A nanobody against a PqqD family protein, swap by swap

An aspartate sits at the end of a loop, just where a helix begins with a proline. It puts a negative charge among nonpolar neighbours, in the middle of the site we are looking at. Our target is an HPr-rel-A system PqqD family protein from Sphingomonadales bacterium EhC05, possibly just one domain of it, and our binder is a nanobody. The structures are all models, so every effect on binding is a prediction and not a measurement.

Here is the target: MHEKYRLASSDALIHHDLDSMSLIFDRRSGITHMIADPVTAIIEVMGDAAASVAAIAEMLSSHFDVEQEVDVAEIVLARLEELRDLGLVQREGDG

Here is the starting nanobody: QVQLVETGGGLVQAGGSLRLSCAASGSTSTLIAYGWFRQAPGKEREFVATIVTITRKTYYADSVKGRFTISRDNGKNMVYLQMHSLKPEDTAIYYCAATDSDNFNSVEGYPYWGQGTQVTVSS

A model of the two together, with the target as the first chain:
Amino acid sequence: MHEKYRLASSDALIHHDLDSMSLIFDRRSGITHMIADPVTAIIEVMGDAAASVAAIAEMLSSHFDVEQEVDVAEIVLARLEELRDLGLVQREGDG
Amino acid sequence: QVQLVETGGGLVQAGGSLRLSCAASGSTSTLIAYGWFRQAPGKEREFVATIVTITRKTYYADSVKGRFTISRDNGKNMVYLQMHSLKPEDTAIYYCAATDSDNFNSVEGYPYWGQGTQVTVSS
């Protein structure tokens, strides 16, 4: 997977951490989204940069010492596409 | 599909300890979390504990914090619930559950369930 994903404009999103989840307020739509681990970890390793699924999966696998039986890349892809559907993440080529 | 099989339930005296095990098999590589839930007679099934696969972060219901520990064996697809300082109120059927969604601290977030194992705590 070579395509890169990044958070939608950081100026538009307001993050608020709770005990077991995070809230993201999208100033563009007025919608508050609830996200939880491991999505919060994905967003954290991406930061403000664009990253491929493979790069994110490698960063997560290295940081958390994830077992090889866990398909981290597939989990990351599914979560990023859900976030993209919500408008919180953009994929390279999104116009 | 995911198949979950719980073992380790039984009768134990109040103040005692018990360790539940859950063997997971099938399409487990994309699961996000495993959970333990319980259902006492006449009550709804309630959240007990969750462990997230990638981050290994754990979450507990307030009623069990400090007494119960959820853990996973790396590479074995086994999930455990170590229970200490058991009380009669802990008497319930305990279920192992697994999910590929991030709604993992509630019953509604779990599509995959084991058959349950009975834990009975006598006074």
């Amino acid at each position: 997977m070579h395509e890169k994903y990044r958070l939608a404009s950081s100026d538009a999103l307001i993050h608020h951490d709770l005990d077991s989840m995070s809230l993201i307020f999208d100033r563009r739509s007025g919608i508050t989204h609830m996200i939880a681990d491991p999505v919060t970890a994905i967003i954290e390793v991406m930061g403000d940069a664009a990253a491929s699924v493979a790069a994110i999966a490698e960063m997560l696998s290295s940081h958390f010492d994830v077992e090889q039986e866990v398909d981290v890349a597939e989990i990351v892809l599914a979560r990023l596409e859900e976030l993209r559907d919500l408008g919180l993440v953009q994929r390279e080529g999104d116009g | 599909q995911v198949q979950l099989v719980e073992t380790g339930g039984g009768l134990v005296q109040a103040g005692g300890s018990l360790r539940l095990s859950c063997a997971a098999s099938g399409s487990t590589s994309t699961l996000i979390a495993y959970g333990w839930f319980r259902q006492a007679p006449g009550k709804e099934r309630e959240f007990v504990a969750t462990i997230v696969t990638i981050t290994r972060k754990t979450y507990y219901a307030d009623s069990v914090k400090g007494r119960f520990t959820i853990s996973r064996d790396n590479g074995k697809n086994m999930v455990y619930l170590q229970m200490h300082s058991l009380k009669p109120e802990d008497t319930a059927i305990y279920y192992c559950a697994a999910t590929d969604s991030d709604n993992f601290n509630s019953v509604e977030g779990y599509p995959y369930w084991g058959q349950g194992t009975q834990v009975t705590v006598s006074s």

Numbering runs sequentially along each chain, with no antibody scheme, which makes our aspartate the target's Asp37. At the start, the binder's CDR1 lies against the target's Pro38, Asp71, Glu74 and Arg79. CDR2 covers Asp37 and Pro38 and reaches Ser20, Phe64, Asp65 and Ile75, while CDR3 meets Ala36 and Asp37. Each step makes swaps in the best design so far, which we call the parent, and is judged against it.

We begin with valine in place of Ile32 in CDR1 and arginine in place of Lys57 in CDR2. The modelled interaction gets stronger. The shorter valine keeps the target's Pro38 but lets go of Arg79. Lys57 only grazed the target's Asp19 and Asp37, whereas arginine lies against Phe64, a ring that suits its flat guanidinium group. The binder's Ile54 also moves from Pro38 to Val72, and its Tyr59 gains a hydrogen bond to Asp37. We cannot divide the credit, and both swaps go into the parent.

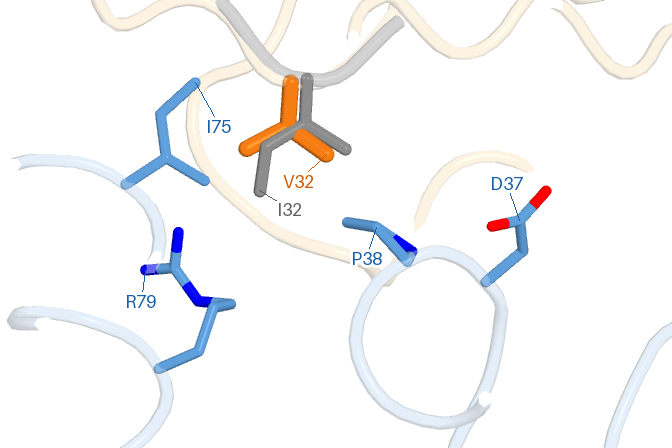
Valine in place of Ile32 near the target's Asp37, Pro38, Ile75 and Arg79, with the old side chain gray, the new one orange and target residues blue. Each close-up shows one of several predicted models, with close polar atoms joined by dashes; the discussion ignores those that don't recur across predictions.

Next comes alanine in place of Pro111 in CDR3, and the modelled interaction is essentially unchanged. Neither residue has a lasting contact with the target, so the parent keeps its proline.

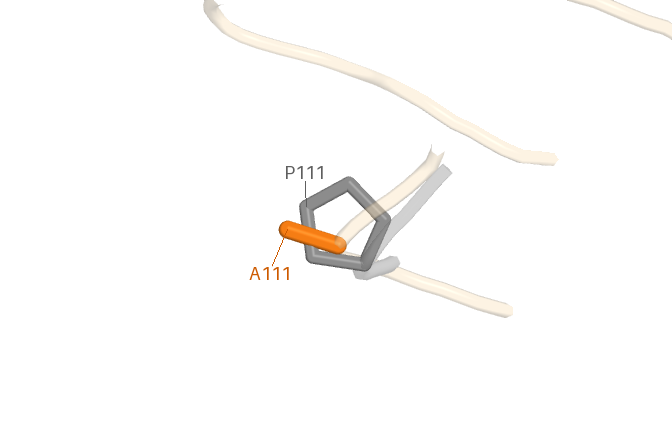
Alanine in place of Pro111, with no target residue close enough to draw.

With leucine in place of Phe104, also in CDR3, the predicted interaction gets stronger. Phenylalanine rested on the target's Ala36 and Asp37, and leucine rests on Asp37 alone. The contacts do not explain the gain, but this design becomes the parent.

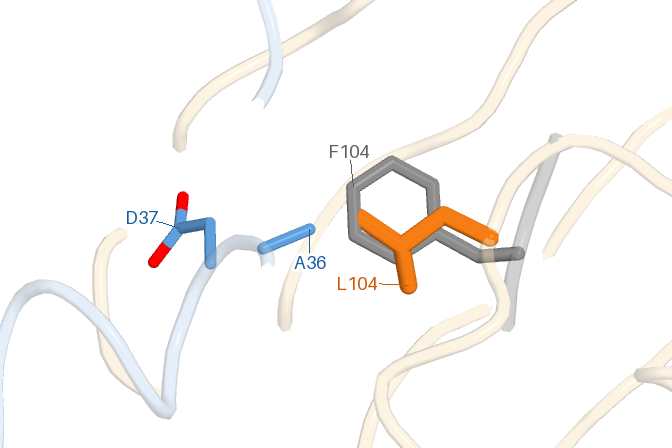
Leucine in place of Phe104, beside the target's Ala36 and Asp37.

Now take valine in place of Ile54 and aspartate in place of Tyr59, both in CDR2. The modelled interaction gets weaker, and the parent stands. Valine keeps the target's Ile75 but trades Val72 for Leu60. Aspartate loses the tyrosine's packing and hydrogen bond at Asp37 and only brushes Ser20. The binder's Arg57 gains a salt bridge to Asp37, but its Leu104 leaves that residue and its Asp102 loses a hydrogen bond to the Ala36 backbone. Bringing an acid toward an acidic site is a plausible cost, though either swap could be responsible.

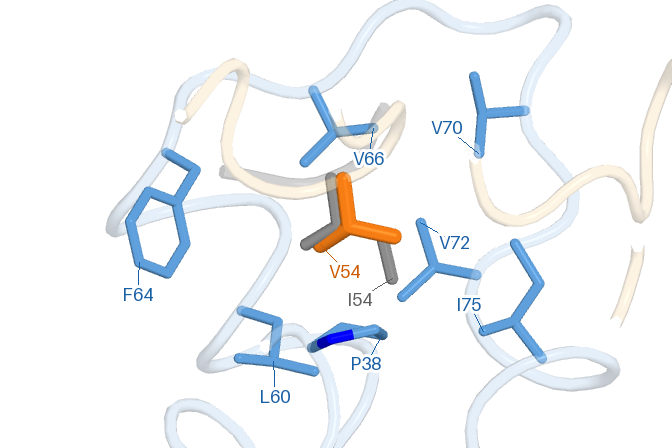
Valine in place of Ile54, among the target's Leu60, Phe64, Val72 and Ile75.

Lysine in place of Ser29 in CDR1 leaves the modelled interaction about where it was. This position hydrogen bonds to the target's Asp71 backbone to backbone, which lysine does just as serine did. The binder's Asp102 is no longer close to the like charge of Glu82, with no evident benefit. Serine stays.

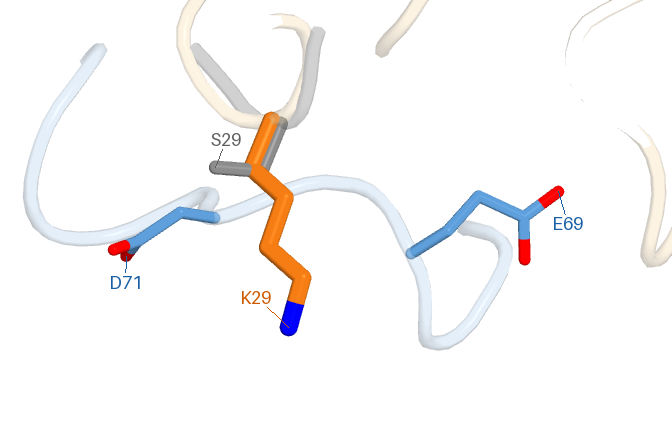
Lysine in place of Ser29, near the target's Glu69 and Asp71.

The next step puts lysine in place of Arg56 in CDR2 and leucine in place of Asp100 in CDR3. Here the modelled interaction grows stronger. Arginine hydrogen bonded to the backbone of the target's Asp65, and lysine reaches the backbone of Phe64 as well. Position 100 keeps its backbone hydrogen bond to Arg79, while the framework's Asn74 comes off Glu67. The better placed amine may help, and so may shedding a negative charge against an acidic target. Both swaps are carried forward.

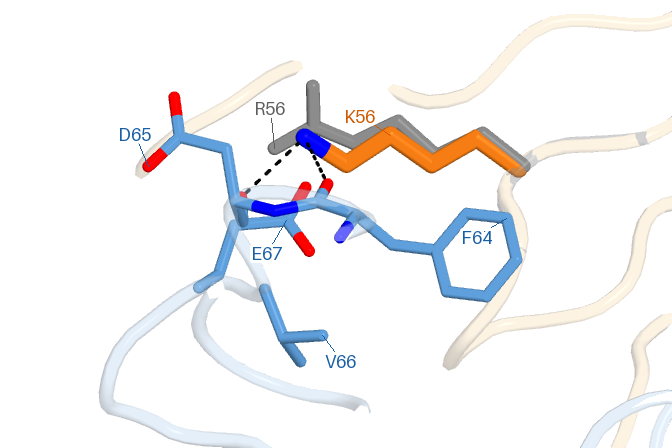
Lysine in place of Arg56, by the target's Phe64, Asp65, Val66 and Glu67.

What about phenylalanine in place of Leu104, reversing an earlier swap? The predicted interaction hardly moves. The ring regains the target's Ala36 alongside Asp37, so leucine's earlier advantage seems to depend on the surrounding design. The parent keeps leucine.

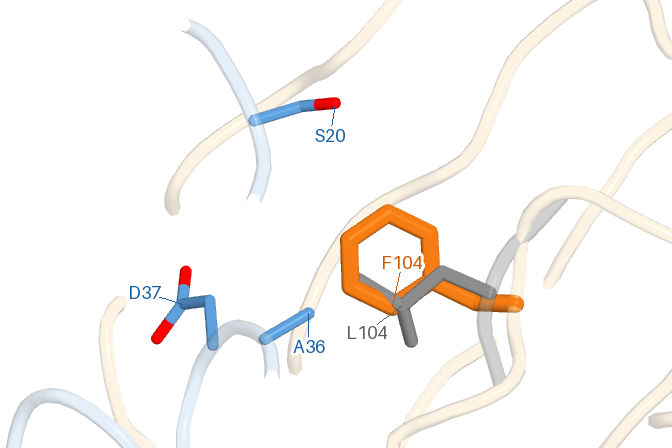
Phenylalanine in place of Leu104, near the target's Ser20, Ala36 and Asp37.

With lysine in place of Ser101 in CDR3, the modelled interaction holds level. Serine scarcely reached the target's Arg79, while lysine lies along Arg79 and Glu82 and forms a salt bridge with the glutamate. Perhaps the nearby positive arginine and the cost of shedding water cancel that attraction. The swap is not kept.

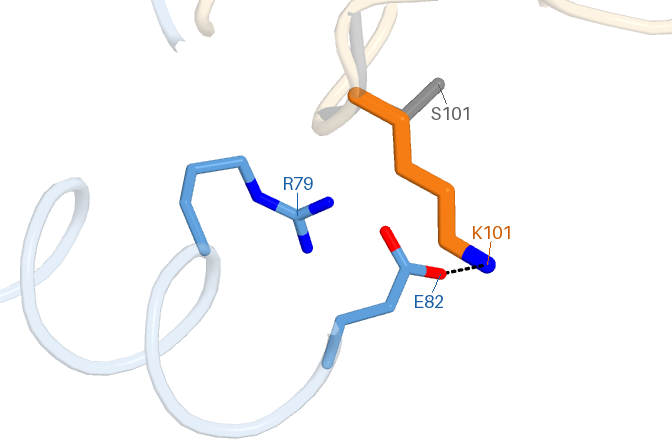
Lysine in place of Ser101, beside the target's Arg79 and Glu82.

Then we have valine in place of Ser29 and glutamine in place of Arg57. The modelled interaction gets much weaker, and the nanobody can no longer be placed with confidence. In the parent these positions meet the target's Asp71 backbone and Phe64, but we have no reliable new contacts to compare, so the cause remains open. The parent stands.

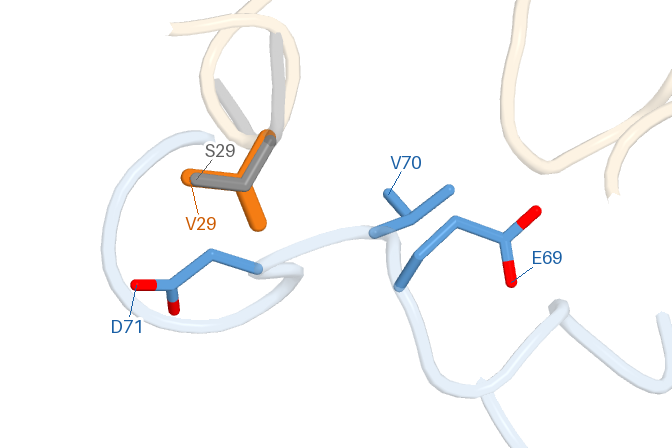
Valine in place of Ser29, laid onto the parent's pose near the target's Glu69, Val70 and Asp71.

Histidine in place of Leu31 in CDR1 makes no real difference to the modelled interaction. Both side chains only skim the target's Ile75, which suggests little is asked of this position. Leucine remains.

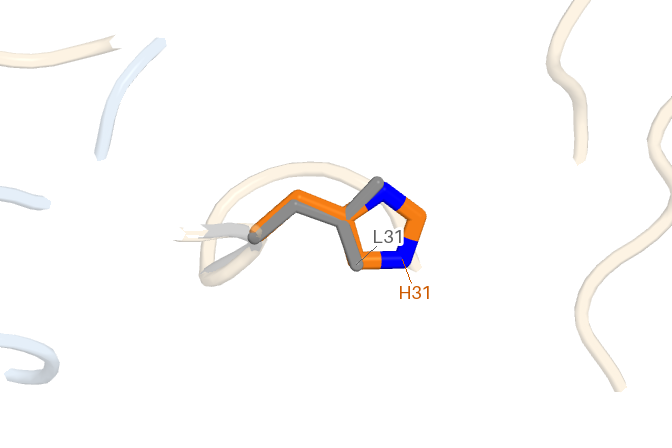
Histidine in place of Leu31, with no target residue near enough to show.

Now consider tryptophan in place of Ser29 with valine in place of Ile54. The predicted interaction becomes far weaker. Tryptophan preserves the backbone bond to the target's Asp71 and adds packing there. Valine again exchanges Val72 for Leu60, and the binder's Lys56 loses its bond to the Phe64 backbone while touching Glu67. A shorter side chain may fill this hydrophobic patch less well, although the bulky tryptophan could also contribute. Neither swap is kept.

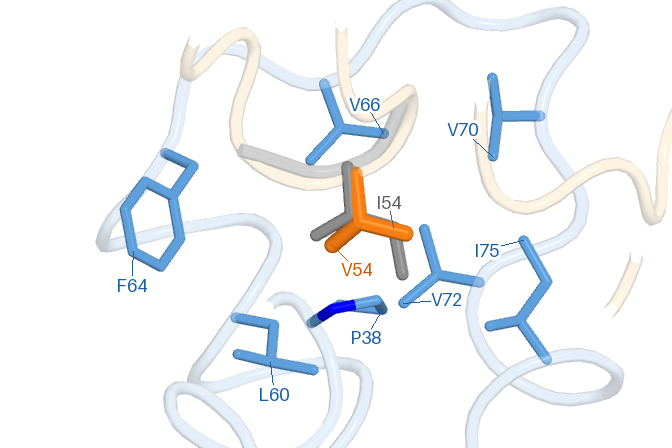
Valine in place of Ile54, facing the target's Leu60, Val70, Val72 and Ile75.

In CDR3, we put alanine in place of Leu100 and methionine in place of Asp102. The modelled interaction gets much weaker. Alanine retains the backbone bond to the target's Arg79. Methionine escapes the like charge of Glu82 and lies on Ile35 and Val39, but gives up the aspartate's hydrogen bond to the Ala36 backbone. The binder's Tyr59 and Leu104 both lose Asp37. Asp102 may be an anchor worth some repulsion, though the loss of leucine's bulk could matter too. We stay with the parent.

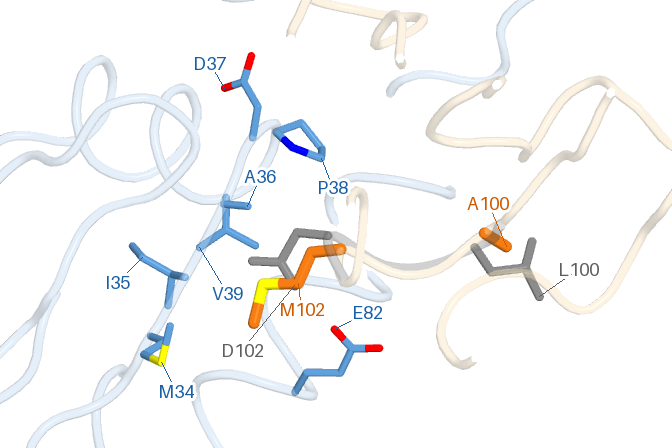
Methionine in place of Asp102 and alanine in place of Leu100, near the target's Ile35, Ala36, Val39 and Glu82.

Serine in place of Lys56, together with lysine in place of Arg57, makes the modelled interaction weaker. Serine appears too short to reach the backbone of the target's Phe64 and Asp65, and has no steady partner. Lys57 shifts from Phe64 to Asp37, where the binder's Tyr59 loses its hydrogen bond and Leu104 slides over to Ala36. The parent is retained.

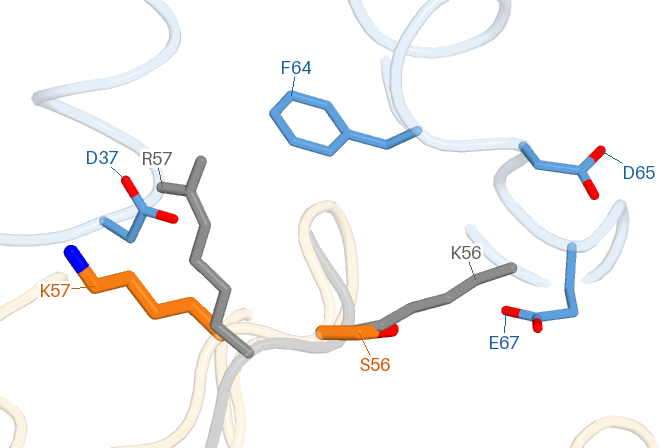
Lysine in place of Arg57 and serine in place of Lys56, by the target's Asp37, Phe64, Asp65 and Glu67.

Pair lysine in place of Arg57 with isoleucine in place of Leu104, and the modelled interaction stays about the same. The target's Phe64 and Asp37 lose their packing with these positions, and both new residues merely brush Asp37. Since lysine at 57 is tolerated here, the previous decline more likely involves the loss of Lys56. The parent does not change.

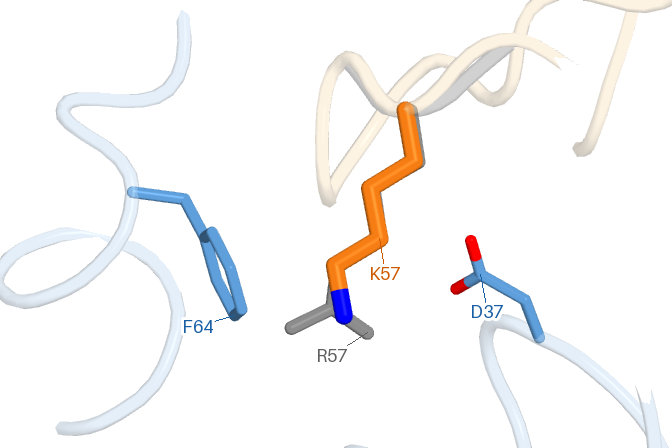
Lysine in place of Arg57, near the target's Asp37 and Phe64.

Next is valine in place of Ile54 with methionine in place of Thr55. The modelled interaction gets far weaker. Valine touches the target's Pro38 and Ile75 but not Val72. Methionine spreads over Asp37, Pro38, Ala41 and Phe64, yet lacks the hydroxyl that bonded to Asp37. The binder's Lys56 and Arg57 lose Phe64, and the Tyr59 ring lifts off Asp37. Broader packing apparently does not make up for this, and both swaps are dropped.

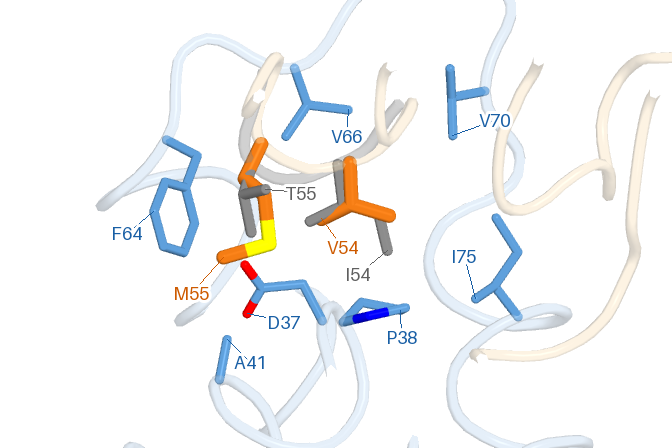
Valine in place of Ile54 and methionine in place of Thr55, among the target's Asp37, Pro38, Ala41, Phe64 and Ile75.

With valine in place of Thr55 on its own, the predicted interaction is much weaker. Valine has nearly threonine's shape and still rests on the target's Asp37 and Phe64, but a methyl replaces the hydroxyl and the hydrogen bond goes. Again the binder's Lys56 and Arg57 lose Phe64, and Tyr59 stops packing on Asp37. The likely reading is that the hydroxyl both satisfies the carboxylate and seats CDR2. Threonine stays.

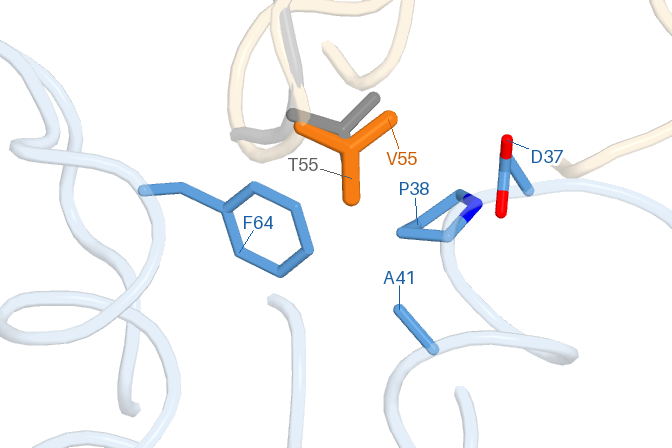
Valine in place of Thr55, by the target's Asp37, Pro38, Ala41 and Phe64.

The best design overall is therefore the parent from the sixth step, carrying Val32, Lys56, Arg57, Leu100 and Leu104. Its modelled interaction is far stronger than that of the starting nanobody, and its interface is predicted with confidence.

Here is its sequence: QVQLVETGGGLVQAGGSLRLSCAASGSTSTLVAYGWFRQAPGKEREFVATIVTITKRTYYADSVKGRFTISRDNGKNMVYLQMHSLKPEDTAIYYCAATLSDNLNSVEGYPYWGQGTQVTVSS

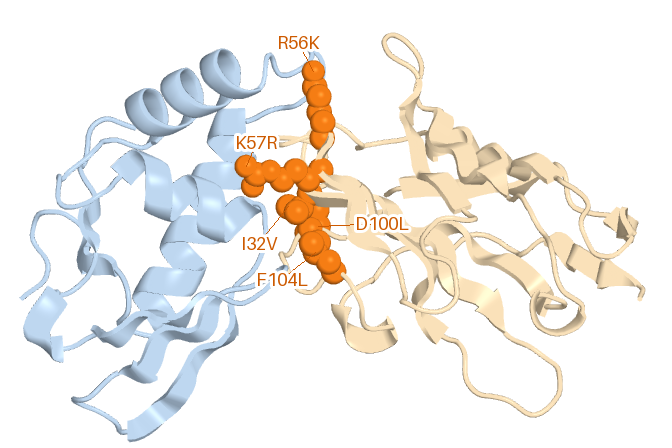
The whole final complex, with the target pale blue, the binder pale orange and side chains that differ from the start as orange spheres.

So what does this target want? Above all, the predictions favor a small hydrogen bond donor facing its Asp37, supplied by the binder's Thr55 and supported by Tyr59. They favor nonpolar side chains alongside, with Val32 and Val52 on the target's Pro38 and Ile54 on Val72 and Ile75. On weaker evidence, from paired swaps, they favor a long donor such as Lys56 for the Phe64 and Asp65 backbone, and an acceptor such as Asp102 for the Ala36 backbone. Positions 29 and 100 bond through their own backbones, and the framework's Arg72 forms a salt bridge with the target's Glu67. Position 57 accepts arginine or lysine, and position 104 several hydrophobic residues.

The clearest thing to avoid is a nonpolar replacement for Thr55. Valine at 54 also deserves caution, since every design carrying it has a weaker predicted interaction, although it never appears alone. The same caution applies to an acid at 59, and to trading the polar bonds around Asp37 for extra hydrophobic contact.